# Designing a minibinder for a CheW domain protein

The target is a CheW domain protein from Gemmatirosa kalamazoonensis.

Target sequence: MLVRVSDDRLALPVRDVLEVLRARDTMPVPGTPPWVRGLLALRGTLVPVADLARRGGIATDVPWLVVVERDGRRAALGVLAIDGVHPVEDGERPPLGHPRDTLPRRASVRLLPREVGTATTAGLPAAADVLDVGALFEELFEGE

Starting binder: MSRKKRIRVKVNDREFVIERAKDNVKLYSLKDGKEVGLVNVPKKLFEDDDAAVRALIQFLKNYYGGDVKEIQ

The predicted pose of the binder on its target:
Amino acid sequence: MLVRVSDDRLALPVRDVLEVLRARDTMPVPGTPPWVRGLLALRGTLVPVADLARRGGIATDVPWLVVVERDGRRAALGVLAIDGVHPVEDGERPPLGHPRDTLPRRASVRLLPREVGTATTAGLPAAADVLDVGALFEELFEGE
Amino acid sequence: MSRKKRIRVKVNDREFVIERAKDNVKLYSLKDGKEVGLVNVPKKLFEDDDAAVRALIQFLKNYYGGDVKEIQ
Repeated sequence: MLVRVSDDRLALPVRDVLEVLRARDTMPVPGTPPWVRGLLALRGTLVPVADLARRGGIATDVPWLVVVERDGRRAALGVLAIDGVHPVEDGERPPLGHPRDTLPRRASVRLLPREVGTATTAGLPAAADVLDVGALFEELFEGE
Repeated sequence: MSRKKRIRVKVNDREFVIERAKDNVKLYSLKDGKEVGLVNVPKKLFEDDDAAVRALIQFLKNYYGGDVKEIQ
């Protein structure tokens, strides 16, 4: 799943994505970093909301939450836009990085045309970094 | 976990109080014997008080990476 968090795009592993929601009110938690927006009640659970746009230095409220789950942990990731599920070439390359954000990126992937022809990637980059969900969760959750 | 109005719990080396109030369930951290408010969970978001308390306990377990034990 391809999302926008700044003037750049990130790929979220589709296997980690549970659902997409419109942004909604959160229960604030004092003493958290500004990019941790608080807790969301979701189907009888509480999940933290991580604003990836604010983490990347953008002070605008995010319209979308992407709920991800990994290793029994869930979080809602705030993003500026959702470009949808996009096919990628097999194989991963080193992360491209971004000059102004510290979002954890574990690889980059090349985007394939969605259809045979010329129009399938209009306005999308040729490649995108893959968000390191595991590393993000290590920052978001305390481990033992 | 007991169903008392206030329970004190421990996760690793951190202590918390969970309080069942009229319209919400509240989570406090304990620092130097002082309760500091962390989260205020509206009861209407859950089936009942017990569901909200269970959700808070599971959150503490997941967030701090340890078992949650009632103390006192």

All structures and outcomes here are computed rather than measured, so every statement about binding is a prediction drawn from a modelled interface.

Round 1. What happens when a binder loop takes the substitution F46N? Prediction: the modelled interface deteriorates, and the starting design remains the running best. F46 rests against target A41, G44 and L46, whereas the asparagine variant cannot be placed with confidence. A small polar amide is probably a poor replacement for an aromatic ring on this largely nonpolar patch.

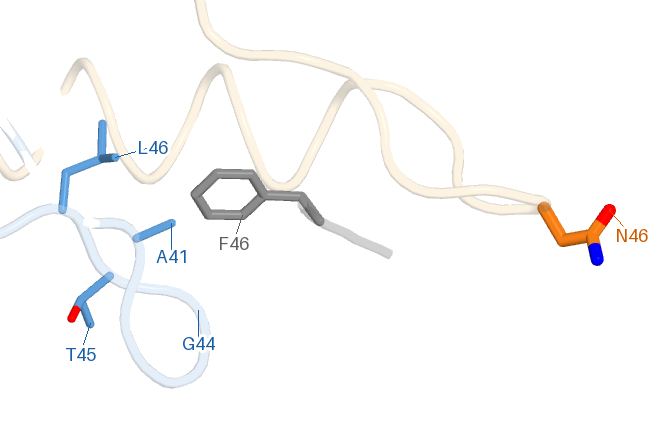
F46N laid onto the earlier design's pose, with the old side chain gray, the new one orange, and target A41, G44, T45 and L46 blue. Throughout, dashed lines are the polar contacts of just the one model drawn; the text goes by what most predictions agree on, which may be fewer bonds.

Round 2. How does A55L in the binder's helix fare? Prediction: it greatly destabilizes the complex and is dropped. The alanine methyl sits against target L46, and with leucine there is no reliable pose. The helix may lie too close to the target here to admit a longer side chain.

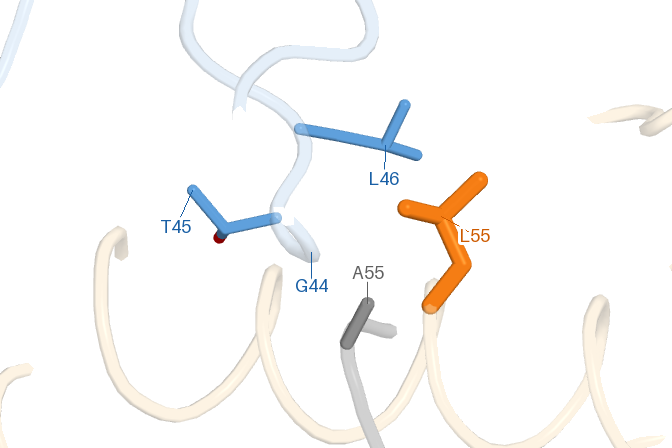
A55L beside target G44, T45 and L46.

Round 3. What does Y63W, further along the binder's helix, do? Prediction: the modelled interface improves greatly, giving a new running best. Tyrosine contacts target F141 and forms a backbone-to-backbone hydrogen bond with target E142. Tryptophan keeps both and also reaches target P48 and L140, so its broader ring seems to fill this hydrophobic site better. Elsewhere, binder L38 now meets target V29, and binder F59 meets target L46.

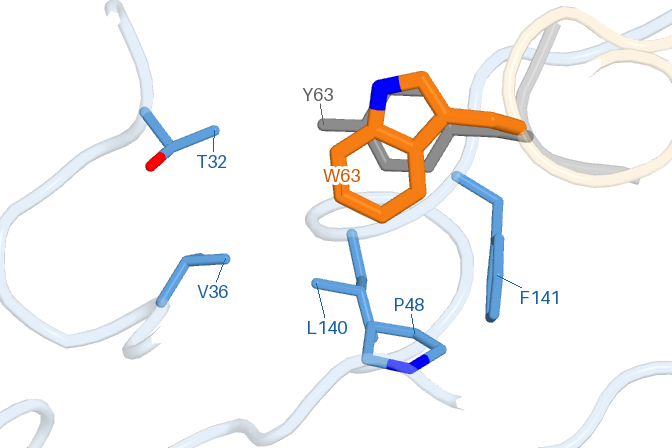
Y63W among target T32, V36, P48, L140 and F141.

Round 4. What follows from V39T in the binder's fourth strand? Prediction: the complex is destabilized, so valine stays. Threonine trades packing on target L39 for a hydrogen bond to the backbone of target P28, and binder L38 loses touch with target V29. In this setting the polar bond apparently does not repay the lost nonpolar contact.

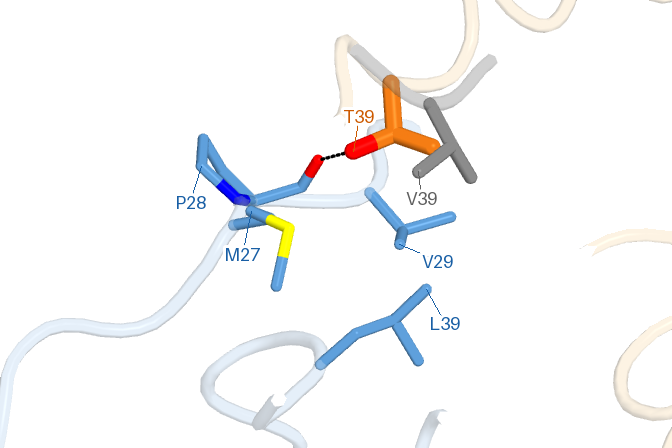
V39T near target M27, P28, V29 and L39.

Round 5. How does the binder respond to G65H, in the loop after its helix? Prediction: the modelled interface deteriorates sharply, and glycine is retained. Glycine only grazes target R73 and the tail from E142 to E144, while histidine lies against R73 and hydrogen-bonds to it. These added contacts do not explain the outcome. The loop may need a backbone shape that glycine adopts most easily.

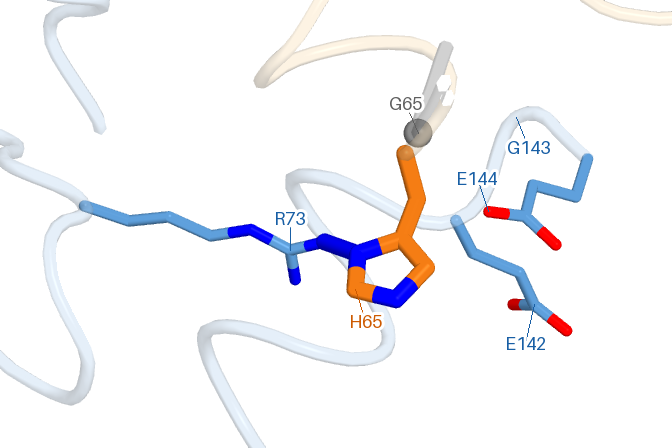
G65H with target R73, E142, G143 and E144.

Round 6. What if V39T in the binder's strand comes together with F59W and N62D in its helix? Prediction: the modelled interface improves, and all three enter the running best. T39 again exchanges packing on target L39 for a hydrogen bond to the P28 backbone. W59 keeps phenylalanine's contact with target L39 but gives up target L46. D62 settles against target R73 and F141, which asparagine only brushed, and its negative charge may suit the arginine. Binder A55 gains target T45, while binder L38 loses target V29. This round alone cannot divide the credit.

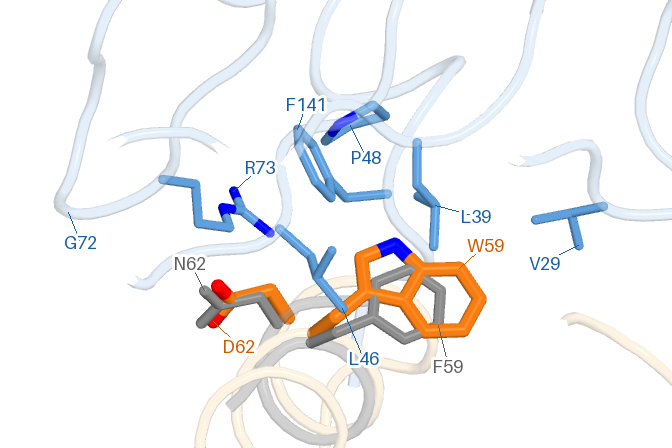
F59W and N62D with target V29, L39, L46, P48, G72, R73 and F141.

Round 7. What comes of combining D62S, W63G and Y64W at the end of the binder's helix? Prediction: the set strongly destabilizes the complex and is discarded. Beforehand, D62 contacts target R73 and F141, W63 covers target P48, L140 and F141, and Y64 leans on target E142. Afterwards, the binder's placement is uncertain. Removing the W63 ring is a plausible cause, given round 3, but the effects are not separated here.

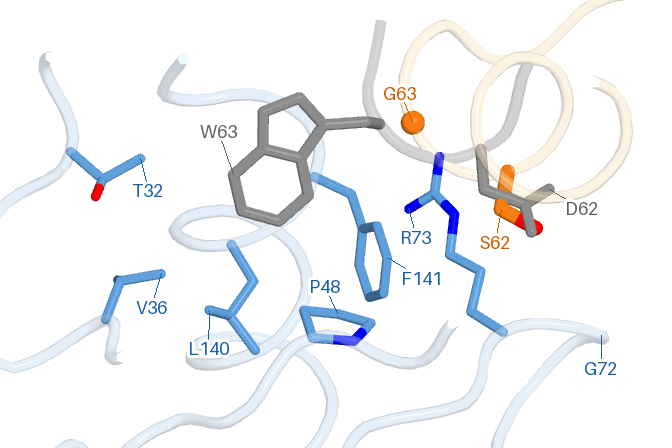
W63G and D62S with target T32, V36, P48, G72, R73, L140 and F141.

Round 8. What is the effect of W59F, which restores the binder's original residue? Prediction: a large deterioration of the modelled interface leaves the running best unchanged. Phenylalanine touches target L46 as well as L39, but binder D62 loses target F141. This isolates one substitution from round 6 and shows that tryptophan matters in this background, perhaps because its bulk holds the helix in a favorable position.

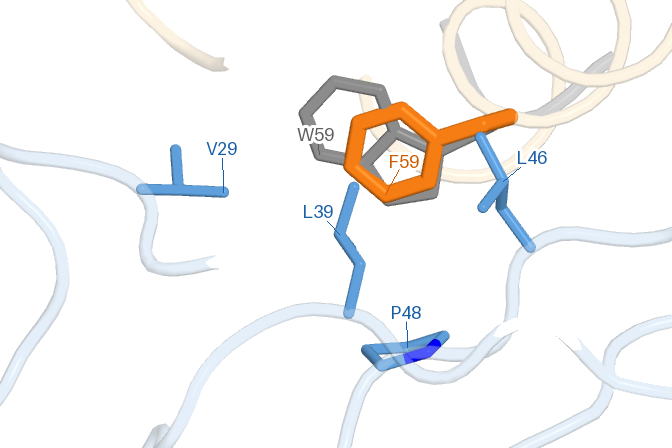
W59F among target V29, L39, L46 and P48.

Round 9. And W59M at the same binder position? Prediction: methionine destabilizes the complex by a wide margin, so W59 stays. It too contacts target L39 and L46. Binder W63 picks up target T32 and L39 but loses L140, while binder A55 and D62 lose target T45 and F141, respectively. The pattern suggests that either smaller side chain lets the helix shift, and that being hydrophobic is not enough.

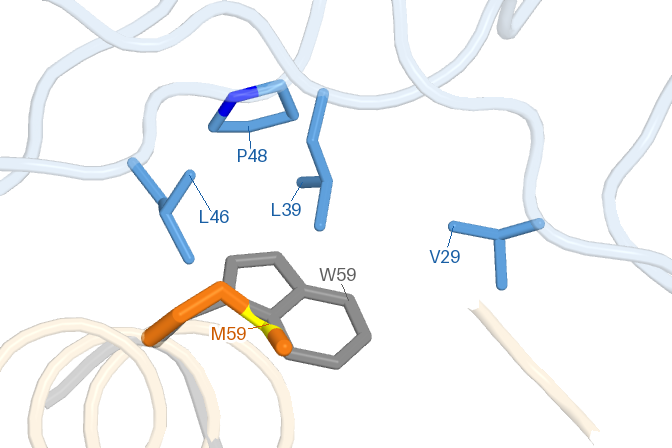
W59M among target V29, L39, L46 and P48.

Round 10. How does A55L fare in the binder's helix now that W59 and W63 are present? Prediction: the modelled interface deteriorates severely, and alanine is kept. A55 now fits against both target T45 and L46, and leucine again yields no dependable pose. The same outcome in two backgrounds supports a tight limit on space.

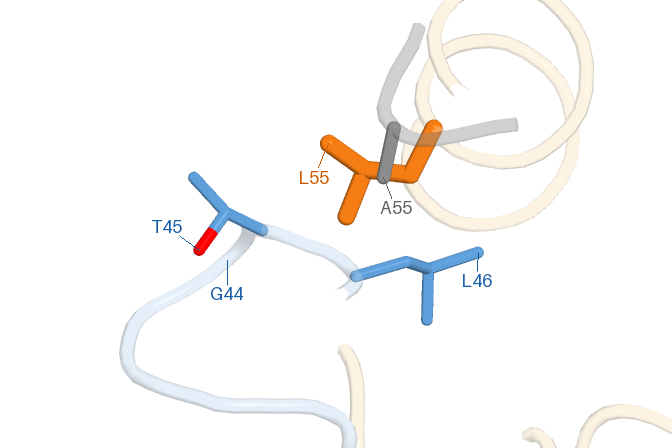
A55L next to target G44, T45 and L46.

Round 11. What does L38E do in the binder's fourth strand? Prediction: it stabilizes the complex and joins the running best. Leucine lies at the fringe of target P28, V29 and P30, and glutamate merely skims the two prolines. Elsewhere, binder F46 gains target T45 and binder W59 gains target V29. Any benefit seems indirect, since glutamate makes no firm contact of its own.

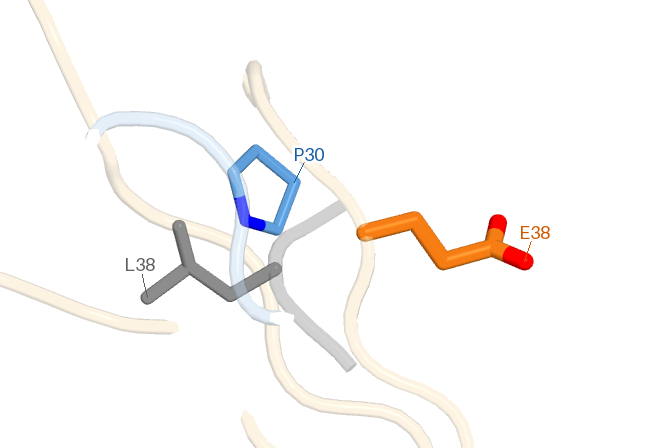
L38E near target P30.

Round 12. What happens when E38Q removes that charge from the binder? Prediction: the modelled interface is essentially unchanged, and E38 stays. Glutamine skims target P28 and P30 just as glutamate does. The negative charge is therefore unlikely to account for round 11.

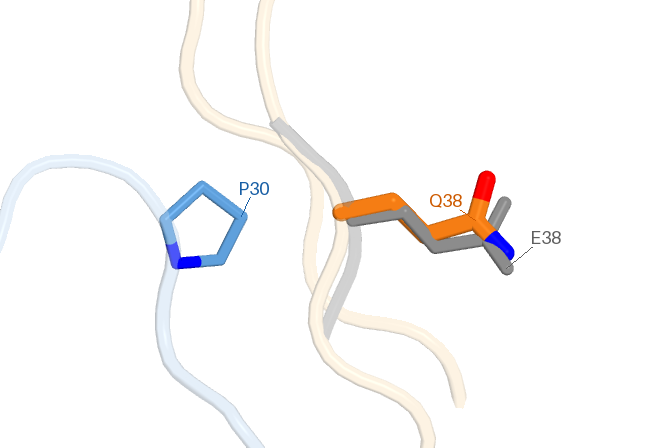
E38Q near target P30.

Round 13. How do V41A in the binder's fourth strand, A55F in its helix and Y64N at the helix end act together? Prediction: they heavily destabilize the complex, and none is adopted. V41 contacts target M27 and L46, A55 contacts target T45 and L46, and Y64 only grazes target E142. The variant has no trustworthy pose. Crowding at binder position 55 would fit the earlier rounds, though trimming V41 or replacing Y64 could also contribute.

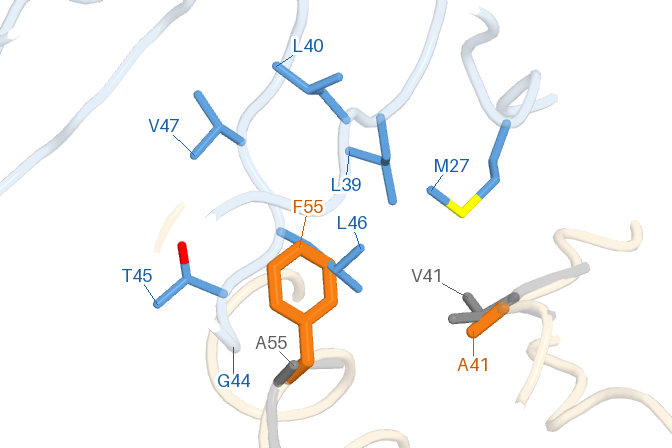
A55F and V41A laid onto the earlier design's pose, with target M27, L39, L40, G44, T45, L46 and V47.

Round 14. What about E38V in the binder's strand? Prediction: the modelled interface holds about level, so the running best keeps E38. Valine also makes only glancing contact with target P28 and P30. Binder T39 gains target M27, while binder L45 loses M27 and binder F46 loses target T45. Charged, neutral polar and small nonpolar residues all serve similarly, and the contacts leave it unclear why leucine does less well.

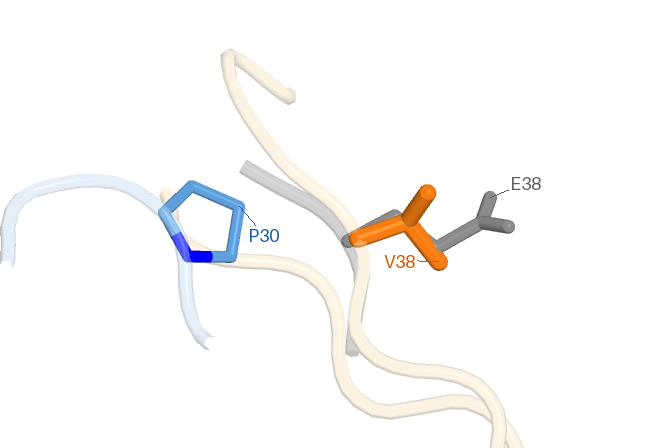
E38V near target P30.

Round 15. What results from G37F in the binder's fourth strand, L45F in the following loop and A55I in the helix? Prediction: the modelled interface deteriorates drastically, and the set is left behind. G37 sits just within reach of target P30, L45 rests on target M27 and A41, and A55 on target T45 and L46. With all three enlarged, no pose is convincing. Every variant with a larger residue at position 55 has fared this way, although isoleucine cannot be singled out here.

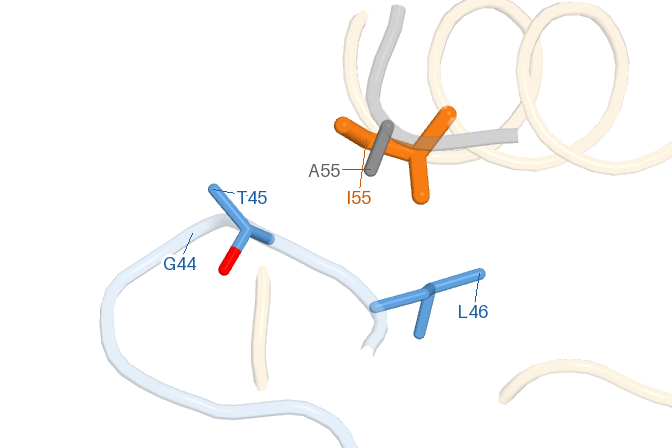
A55I beside target G44, T45 and L46.

Round 16. What does Y64W do on its own in the binder's helix? Prediction: it destabilizes the complex, so tyrosine remains. Y64 lightly touches target E142, whereas tryptophan finds no lasting contact. The salt bridge from binder R14 and the backbone hydrogen bond from binder W63, both to E142, disappear, as does binder D62's contact with target F141. Tyrosine may help keep the target's tail in position.

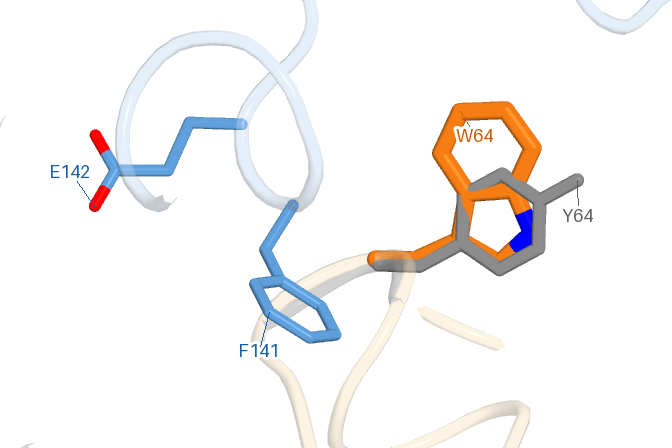
Y64W with target F141 and E142.

Round 17. How does the binder fare with R14G in its second strand, E38A in its fourth and Y64M in its helix? Prediction: the modelled interface deteriorates greatly, and the running best stands. G14 cannot form arginine's salt bridge with target E142, and M64 loses tyrosine's light touch on that residue. A38 still skims target P28 and P30. Binder F46, D62 and W63 also lose target T45, F141 and V36, respectively. A looser hold on E142 is a likely contributor, but no substitution is isolated.

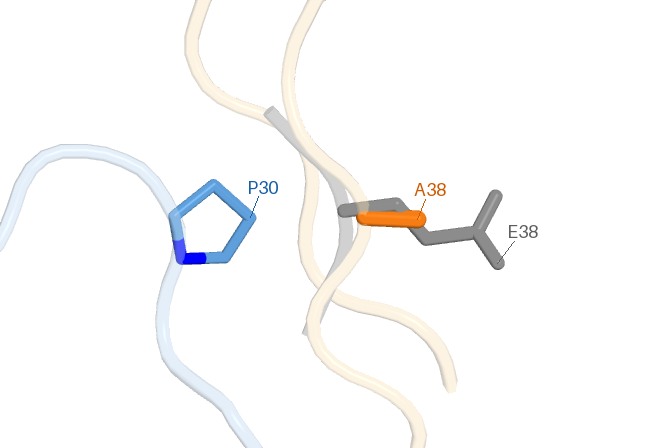
E38A near target P30.

Round 18. What is the effect of D13R, a charge reversal in a binder loop? Prediction: the stability of the complex hardly changes, and D13 is kept. Neither residue contacts the target consistently, which probably explains why charge matters so little here despite the neighboring R14.

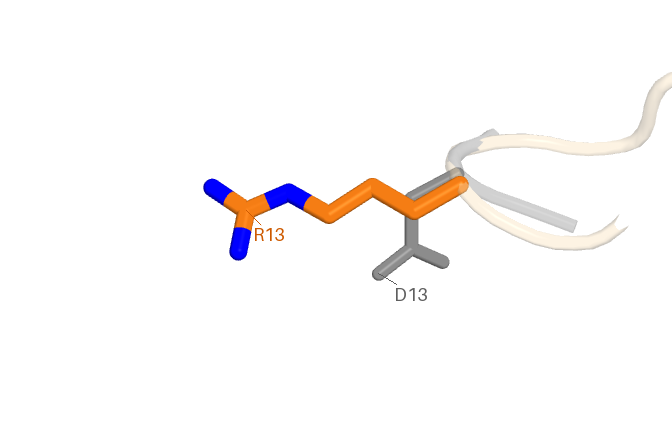
D13R, with no target residue close enough to be drawn.

Round 19. What happens with G65K, just past the binder's helix? Prediction: the modelled interface deteriorates, and glycine stays. G65 only brushes target E142 and E144. Lysine lies against E142 and forms a salt bridge with it, but also brings its positive charge near target R73, while binder D62 loses target F141. Repulsion may offset the bridge. Since histidine also fared poorly, a preference for glycine's small size or flexibility is the broader inference.

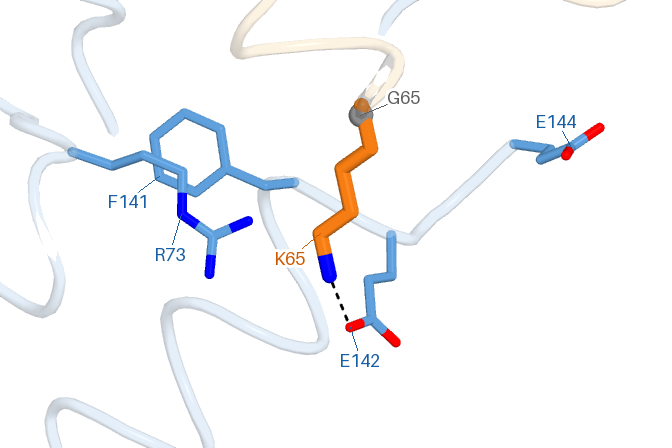
G65K with target R73, F141, E142 and E144.

The best design overall comes from round 11 and carries L38E, V39T, F59W, N62D and Y63W. Its modelled interface is confidently placed and greatly improved over the start.

Final binder: MSRKKRIRVKVNDREFVIERAKDNVKLYSLKDGKEVGETNVPKKLFEDDDAAVRALIQWLKDWYGGDVKEIQ

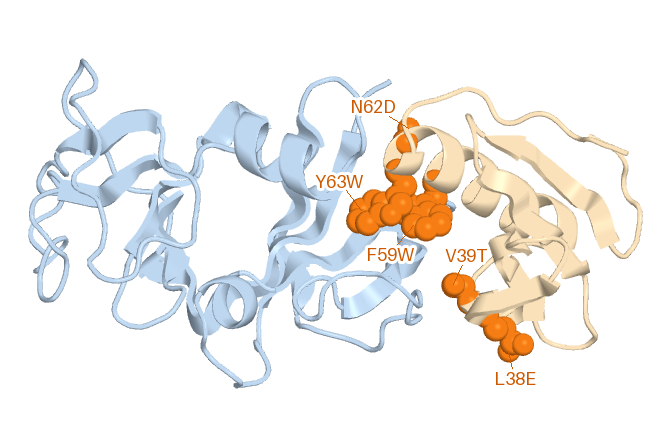
The whole final complex, with the target pale blue, the binder pale orange and the side chains that differ from the start as orange spheres.

For this target, the predictions favor a broad hydrophobic face built around two tryptophans on the binder's helix. W63 covers target V36, P48, L140 and F141, while W59 covers target V29 and L39. Smaller residues fare much less well at both positions. Binder F46 supplies a ring against target A41, G44, T45 and L46, and alanine suits the close approach of binder position 55 to that patch. Binder V41, P42, L45 and L56 complete the nonpolar packing over target M27, A41 and L46, though none is tested alone.

At the polar edge, the favored design holds target E142 through a salt bridge from binder R14 and a backbone hydrogen bond from binder W63, with binder D62 against target R73 and F141. Binder D62 and T39 are supported only as part of a combination. Binder position 38 accepts glutamate, glutamine or valine, and position 13 tolerates a charge reversal.

In the binder, the predictions argue against enlarging A55, shrinking either tryptophan, putting a small polar residue at position 46, or replacing Y64 or G65. They also caution against judging a substitution by a new hydrogen bond or salt bridge alone, without checking the surrounding packing.